# Computed nanobody contacts on the Stage IV sporulation protein H of Myroides

The most distinctive residue of this site is a glutamate on a strand of the target, an acidic group with a small alanine and a tyrosine close by. In the starting nanobody, an arginine from CDR3 met it with the opposite charge. The target is Stage IV sporulation protein H from Myroides, and the sequence shown may be one domain of it. Both the structures and the outcomes below are computer predictions; no binding was measured.

Target sequence: MTRYVILSVLFFAAVSCKKGEVQKEPFGLEGVMEDYHVLLEAVNHQDDKMYVVNFWATWCVPCVKELPDFVQLYNENKERTDFEMVLVSLDRARDFETKVKPFVTAHQLTPPVVVLADVKRMNEWIPAIHKSWSGAIPATAIYKNGKQVYFHEGILTYDELKKLTQ

Starting nanobody sequence: QVQLQESGGGLVQAGGSLRLSCAASGSVSSIKGMGWYRQAPGKEREFVATIGFLGYTKYADSVKGRFTISRDNAKNTVYLQMNSLKPEDTAVYYCAVNVRLVPRGRDDYAYWGQGTQVTVSS

Backbone model:
Amino acid sequence: MTRYVILSVLFFAAVSCKKGEVQKEPFGLEGVMEDYHVLLEAVNHQDDKMYVVNFWATWCVPCVKELPDFVQLYNENKERTDFEMVLVSLDRARDFETKVKPFVTAHQLTPPVVVLADVKRMNEWIPAIHKSWSGAIPATAIYKNGKQVYFHEGILTYDELKKLTQ
Amino acid sequence: QVQLQESGGGLVQAGGSLRLSCAASGSVSSIKGMGWYRQAPGKEREFVATIGFLGYTKYADSVKGRFTISRDNAKNTVYLQMNSLKPEDTAVYYCAVNVRLVPRGRDDYAYWGQGTQVTVSS
Repeated sequence: MTRYVILSVLFFAAVSCKKGEVQKEPFGLEGVMEDYHVLLEAVNHQDDKMYVVNFWATWCVPCVKELPDFVQLYNENKERTDFEMVLVSLDRARDFETKVKPFVTAHQLTPPVVVLADVKRMNEWIPAIHKSWSGAIPATAIYKNGKQVYFHEGILTYDELKKLTQ
Repeated sequence: QVQLQESGGGLVQAGGSLRLSCAASGSVSSIKGMGWYRQAPGKEREFVATIGFLGYTKYADSVKGRFTISRDNAKNTVYLQMNSLKPEDTAVYYCAVNVRLVPRGRDDYAYWGQGTQVTVSS
């Protein structure tokens, strides 16, 4: 009884854990912006990058539901030199330490997180972001090379996000 | 295309203070995050402090409460105020800048200065 011998070619992907600088895992950017122009200057910039801007709050149930998909997209793309994401919380500034910061830690929000606390100028920055925006969250804006290329008021799925950021 | 020039290093007695400055020139419009690293002889380069474009600051535990990072965006300059200096702070201090909103580690820094020596005598 002769049985053939199958020569197996083993493909292995070598995953190298780089030793060197020990980096703390920073969960989000912890800060409060009291001037919306700082946000727009940061993301609406001619630098050949795509900026995904998500508007959320800790008290917004549908925002919290979609956040895992944004986190997944960010983690898959964080090594790209032409991709950035920022999660813009509309929580109050006084809630930064007691609600937003613990939420970022508990939910492992790896994208940068900022609080937009420019409450006095909401009637300015809501239409400045998009003229059709009601101010309802969740909402997502995408900027590319100094121009807004996408705006959506409502939940986005991972598959929608992936198509938009390819 | 970004050039960085550190200044303000030197010799100081323990307990003293120094202020480091780093001016960026060239294609400065692409700069987002700015920071300081240091390297003691025979050691790996280690994180000291960073300041993001949105104003968020982070510090190594060994310098918290003693060092303060700040930036002047109009001058494209980052500063490190170093107070209560210890012999263990002796190192070459490097300024670094990146093109990310939030630098996550040394590999995010695209441009580095030549370094300035800080020596703290006991």

Numbering is sequential along each chain, not an antibody scheme. The glutamate is target E84, and the arginine is binder R100. Elsewhere in the starting model, binder K32 in CDR1 paired with target D47, and CDR2 lay over target residues L29, E30, V38 and A42. Each variant was compared with the reference, meaning the best design up to that point.

## The CDR3 arginine and the acidic strand

The first variant carried R100D in CDR3. The substitution was computed to be unfavorable. In the reference, the R100 side chain formed a salt bridge with target E84 and hydrogen bonds to the backbone of K78, R80 and F83. The aspartate could not be placed reliably, so its own contacts are unknown. A likely reason is charge: aspartate is negative, as is E84, so attraction would give way to repulsion. The starting design remained the reference.

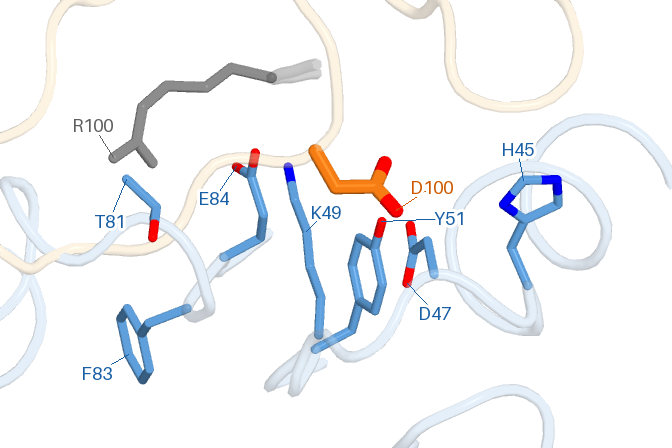
Close-up of R100D laid onto the earlier design's pose, with the old side chain in gray, the new one in orange and target residues including D47, F83 and E84 in blue. In every panel, a dashed line is a polar contact in that particular model; the discussion ignores those that don't recur across predictions.

## The CDR2 edge

Y56F, in CDR2, removed a hydroxyl group and kept the aromatic ring. It was predicted to be advantageous, by a clear margin. Y56 had rested against target L29 and E30; F56 lay against E30, G31, V32 and M33 in a somewhat shifted pose. Binder K58 gained a salt bridge with E30, and V102 moved from L29 to E30, while L101 lost its contact with Y51. The less polar ring probably suited the hydrophobic V32 and M33 better. Y56F was carried forward into the reference.

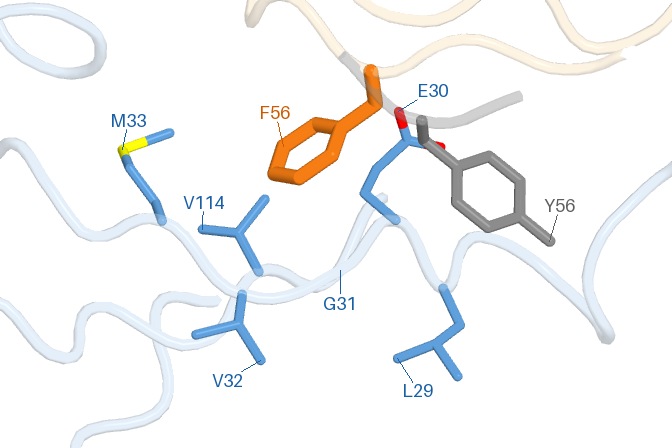
Close-up of Y56F with target residues L29, E30, G31, V32, M33 and V114.

The next variant combined F53W in CDR2 with R106K in CDR3. Together they were predicted to destabilize the complex. F53 had packed against target A42, whereas R106 had no lasting contact with the target in the reference. Neither new side chain was positioned with confidence. The bulk of tryptophan may have been hard to fit near A42, but the pair was not separated, so the fault cannot be assigned. The reference was unchanged.

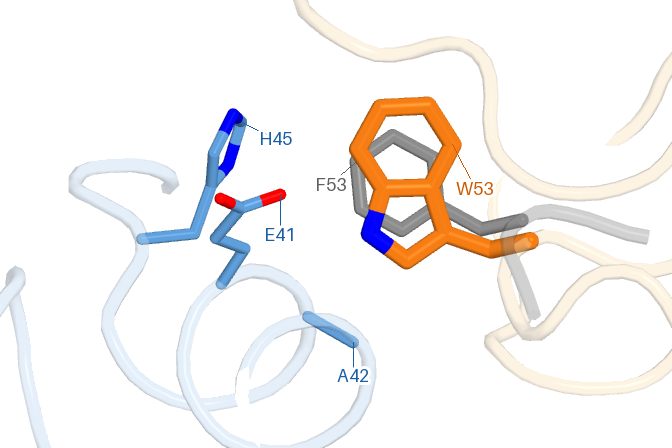
Close-up of F53W with target residues E41, A42 and H45.

S29N in CDR1 was then joined to F56Y, which restored the original tyrosine in CDR2. The combination was computed to be unfavorable. N29 formed a hydrogen bond to target H45 through its backbone, where S29 had made only slight contact with H45 and D47. Y56 kept E30 and G31 but lost V32 and M33, and K58 lost its salt bridge with E30. New contacts from F53 to E41 and from L101 to Y51 did not offset this. The added hydroxyl may again have sat poorly beside hydrophobic residues, although the share due to S29N is unknown. The reference stood.

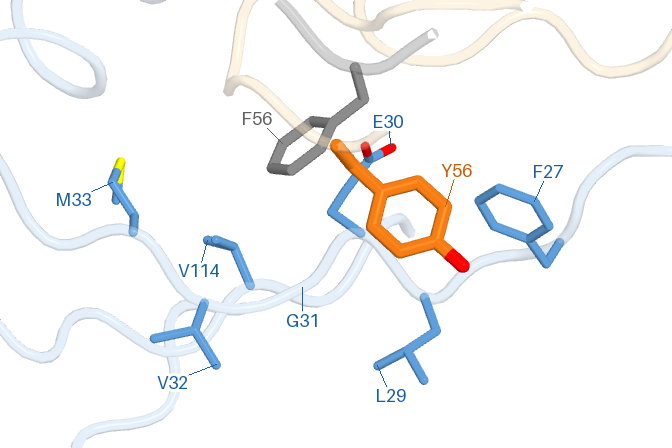
Close-up of F56Y with target residues including L29, E30, V32, M33 and V114.

## Between the acidic strand and the CDR2 edge

R100W placed a large, uncharged aromatic at the CDR3 arginine position. This was predicted to be severely damaging. In the reference, the R100 side chain was hydrogen-bonded to the backbone of target K78; the tryptophan had no dependable position. Like aspartate before it, tryptophan lacks the positive charge suited to the acidic neighborhood of E84, which may account for the loss. R100 was retained.

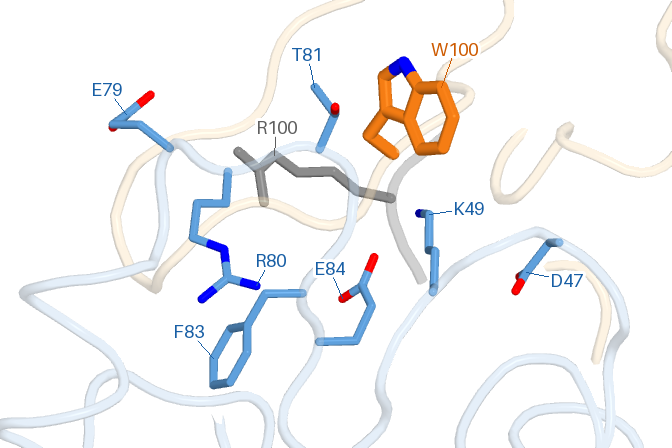
Close-up of R100W laid onto the earlier design's pose, with target residues including D47, K49, R80, F83 and E84.

F56A cut the CDR2 ring down to a methyl group. The complex was predicted to be destabilized. A56 touched only target E30, losing G31, V32 and M33. The pose moved, K32 lost its hydrogen bond to H45, and K58 lost its salt bridge with E30, even as L54 reached V114 and L101 reached Y51. Alanine was probably too small to cover the surface that phenylalanine had covered. F56 stayed in the reference.

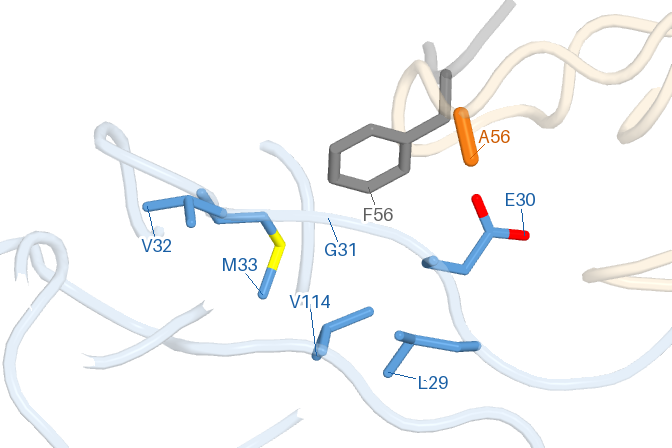
Close-up of F56A with target residues L29, E30, G31, V32, M33 and V114.

R104I replaced a charged CDR3 side chain with a hydrophobic one. It was computed to be highly unfavorable. Yet R104 had made only marginal contact with target Y74, K78 and E79, and the isoleucine could not be located reliably. Those contacts do not explain so large a loss. The reference kept R104.

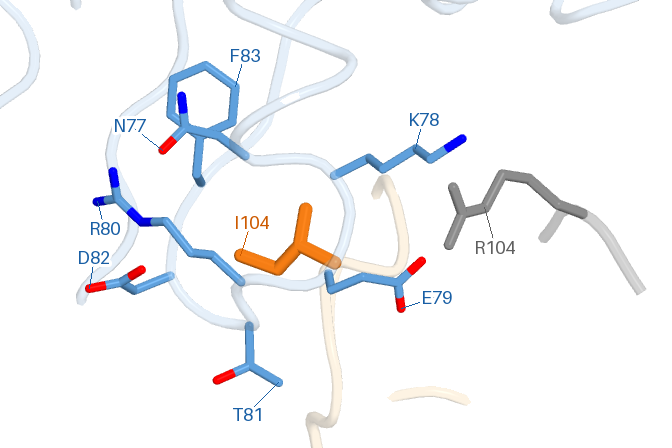
Close-up of R104I laid onto the earlier design's pose, with target residues including K78, E79, R80 and F83.

N98G+V99L changed two neighboring residues in CDR3. The pair was predicted to stabilize the complex by a large margin. Residue 98 had no lasting target contact before or after, and residue 99 kept the same backbone hydrogen bond to target K49. The visible gains lay farther along the loop: L101 packed against Y51, and the R104 side chain hydrogen-bonded to the backbone of T110. The two edited residues' own contacts therefore do not explain the gain, and neither substitution can be credited alone. Both entered the reference.

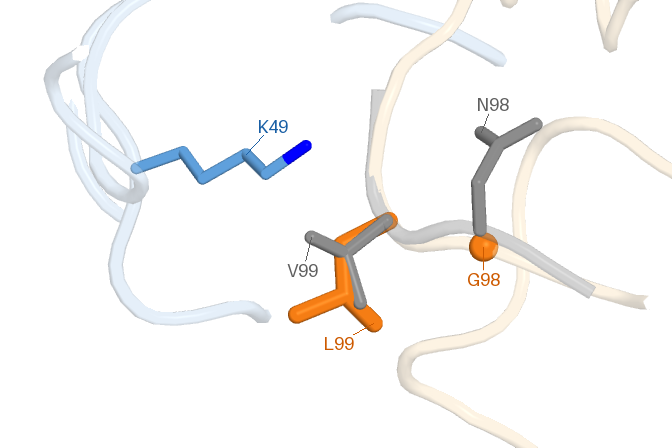
Close-up of N98G and V99L with target residue K49.

## CDR1 and the H45–D47 loop

K32H, in CDR1, exchanged lysine for histidine. It was predicted to be strongly damaging. K32 had formed a hydrogen bond to target H45 and a salt bridge with D47. H32 packed against H45 and hydrogen-bonded to D47 and Y51, so contact was plentiful, but the salt bridge was gone. K58 also lost its salt bridge with E25, while F53 gained contact with H45. Histidine is mostly neutral at ordinary pH, and this weaker charge opposite D47 is a plausible cause. K32 remained.

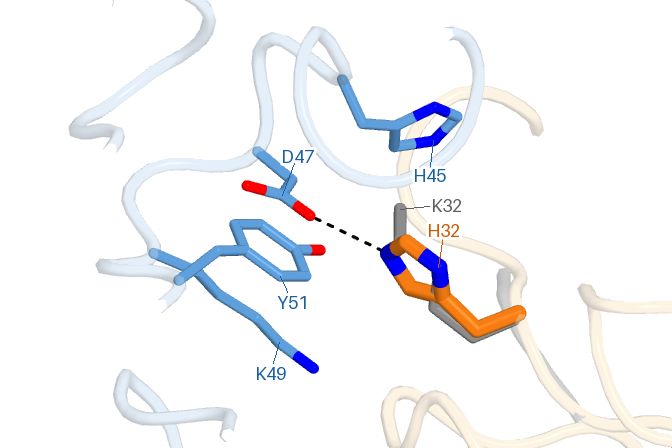
Close-up of K32H with target residues H45, D47, K49 and Y51.

## CDR2 and CDR3 around the site

F56A returned, this time paired with L101F in CDR3. The variant was computed to be highly unfavorable. F56 had covered E30, G31, V32, M33 and V114 of the target; L101 had packed against A42, Y51 and E84, with a backbone hydrogen bond to E84. Neither replacement was confidently placed. F56A had already been unfavorable alone in an earlier reference, and the larger ring at 101 may have fitted poorly, but its separate effect is unresolved. The reference did not change.

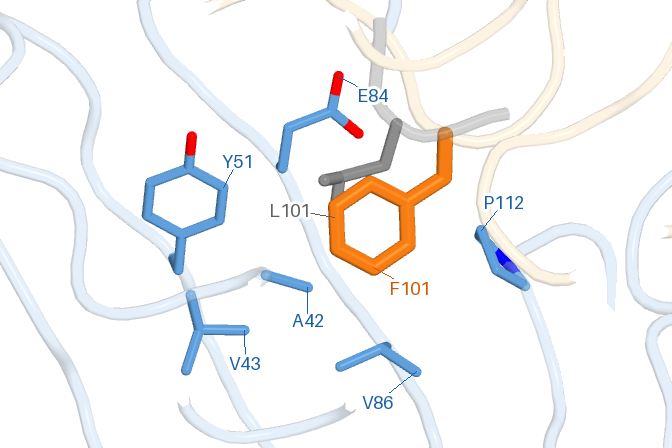
Close-up of L101F with target residues including A42, Y51, E84 and P112.

T50I in CDR2 was combined with L99F in CDR3. The complex was predicted to be strongly destabilized. T50 had only grazed target Q23, and I50 had no steady contact; F99 kept the backbone hydrogen bond to K49. The losses appeared elsewhere: K32 to H45, L54 to M33, and K58 to E25. Contacts at the edited positions do not explain the result, nor do they show which substitution mattered more. L99 and T50 were kept.

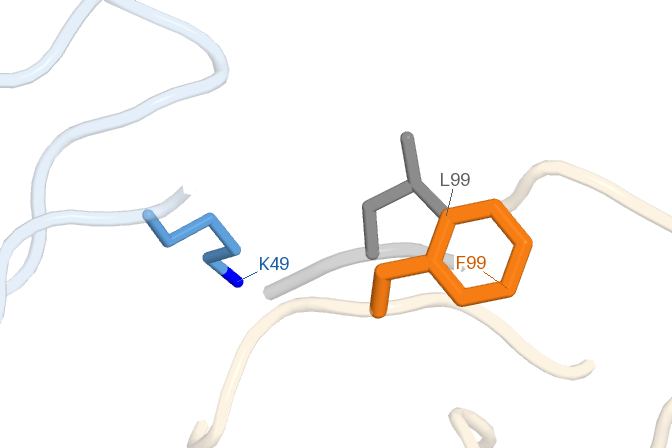
Close-up of L99F with target residue K49.

R104Y was tested by itself in CDR3. The substitution was predicted to be damaging. The R104 side chain had hydrogen-bonded to the backbone of target T110; Y104 instead packed against K24. F47 gained contact with E21, but S29 lost its backbone hydrogen bond to H45, and K58 lost its salt bridge with E25. Losing arginine's charge and hydrogen bond may have contributed. The reference was not replaced.

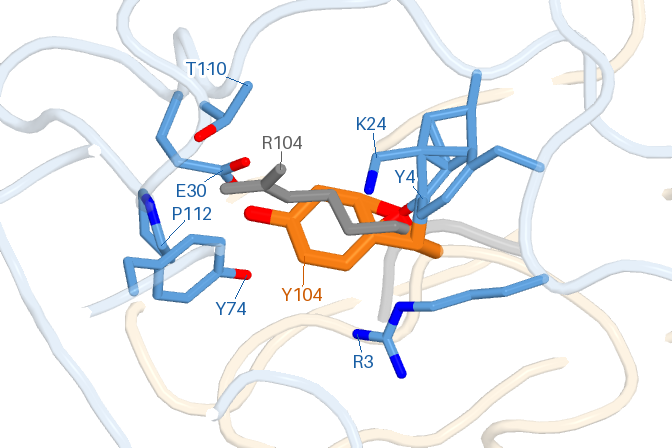
Close-up of R104Y with target residues including K24, E30, Y74, T110 and P112.

F56N+R104Y put a polar side chain in CDR2 alongside the same CDR3 tyrosine. It was computed to be very unfavorable. N56 packed against target L29 and hydrogen-bonded to its backbone, but lost the stretch from E30 to M33 and V114. Y104 kept a hydrogen bond to the T110 backbone and touched P112. The pose shifted, and K32 and K58 lost their links to H45 and E30. Polar asparagine was probably a poor match for V32, M33 and V114, though the pair leaves its share uncertain. F56 and R104 were retained.

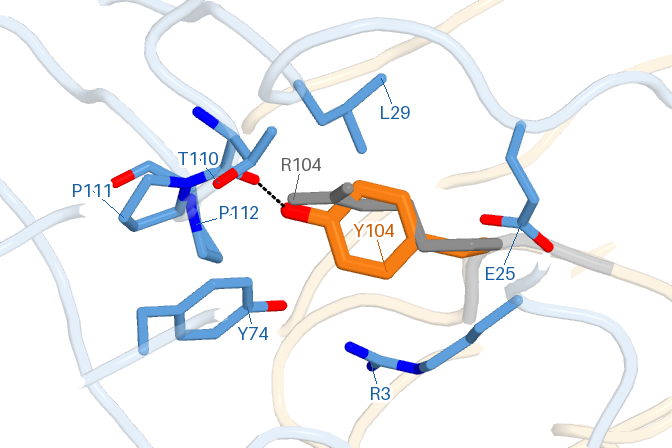
Close-up of R104Y from the F56N+R104Y variant, with target residues including L29, Y74, T110 and P112.

F56P set a compact, non-aromatic residue at the same CDR2 position. It was predicted to be damaging. P56 touched only target E30. K32 lost its hydrogen bond to H45, K58 its salt bridge with E25, and V102 its contact with E30, while R100 gained packing against E84. Proline's smaller side chain probably left the hydrophobic patch uncovered. The reference was kept.

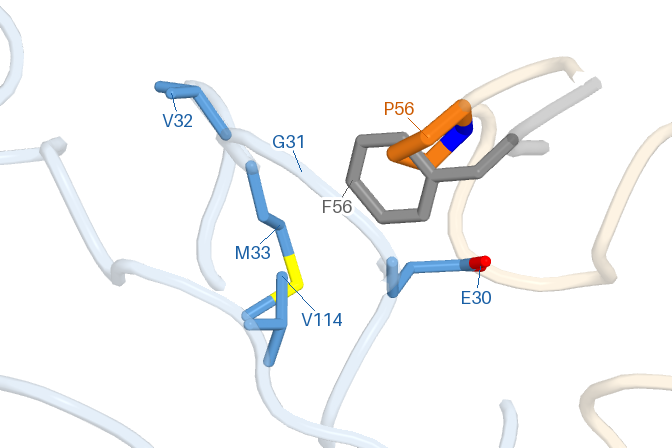
Close-up of F56P with target residues E30, G31, V32, M33 and V114.

F56Y+L99V restored the starting residues at both positions while leaving G98 in place. The variant was predicted to destabilize the complex strongly. Y56 packed only against target L29, and V99 preserved the backbone hydrogen bond to K49. S29 lost H45, and K58 and V102 lost E30. The tyrosine's polarity may have hurt near the hydrophobic strand, but the contribution of L99V was not isolated. The reference again stood.

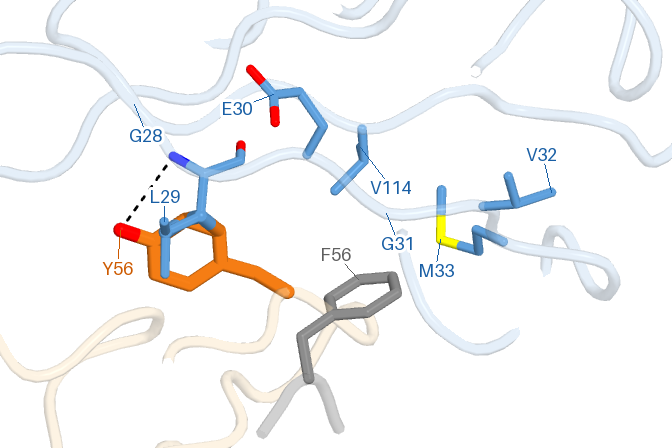
Close-up of F56Y with target residues including L29, E30, V32, M33 and V114.

## The complete interface

The best design carried Y56F, N98G and V99L, and was predicted to be far more favorable than the starting nanobody.

Best design sequence: QVQLQESGGGLVQAGGSLRLSCAASGSVSSIKGMGWYRQAPGKEREFVATIGFLGFTKYADSVKGRFTISRDNAKNTVYLQMNSLKPEDTAVYYCAVGLRLVPRGRDDYAYWGQGTQVTVSS

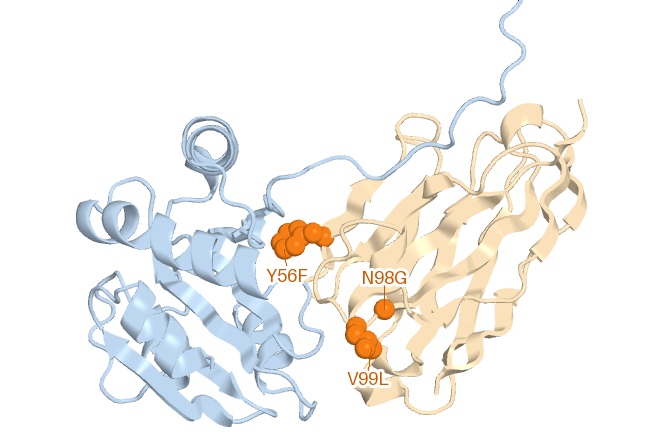
The whole final complex, with the target in pale blue, the binder in pale orange and the side chains that differ from the start shown as orange spheres.

## What this target wants from a binder

The predictions favor positive charge where the target is acidic. At binder position 100, arginine suits E84 and the nearby strand backbone; aspartate and tryptophan were both unfavorable. At position 32, lysine suits D47, and histidine did not replace it despite making contacts of its own. Arginine is also favored at 104, where isoleucine and tyrosine each failed alone, though the contacts only partly explain why.

Position 56 calls for a flat, nonpolar aromatic against V32, M33 and V114. Phenylalanine outperformed tyrosine, alanine and proline in single comparisons; asparagine failed only in company with R104Y. Polar or undersized side chains are best avoided there.

Glycine at 98 with leucine at 99 is favored as a pair. Phenylalanine or valine at 99 appeared only in unfavorable combinations, so the preference for leucine itself is tentative. Keeping F53 and L101 against the A42 region is likewise reasonable, but their larger replacements were never tested alone. K58, close to E25 and E30, looks useful in the model but was not varied. Finally, binder E46 and D61 lie near target E21 with like charge; adding more acid there seems unwise, although that too is untested.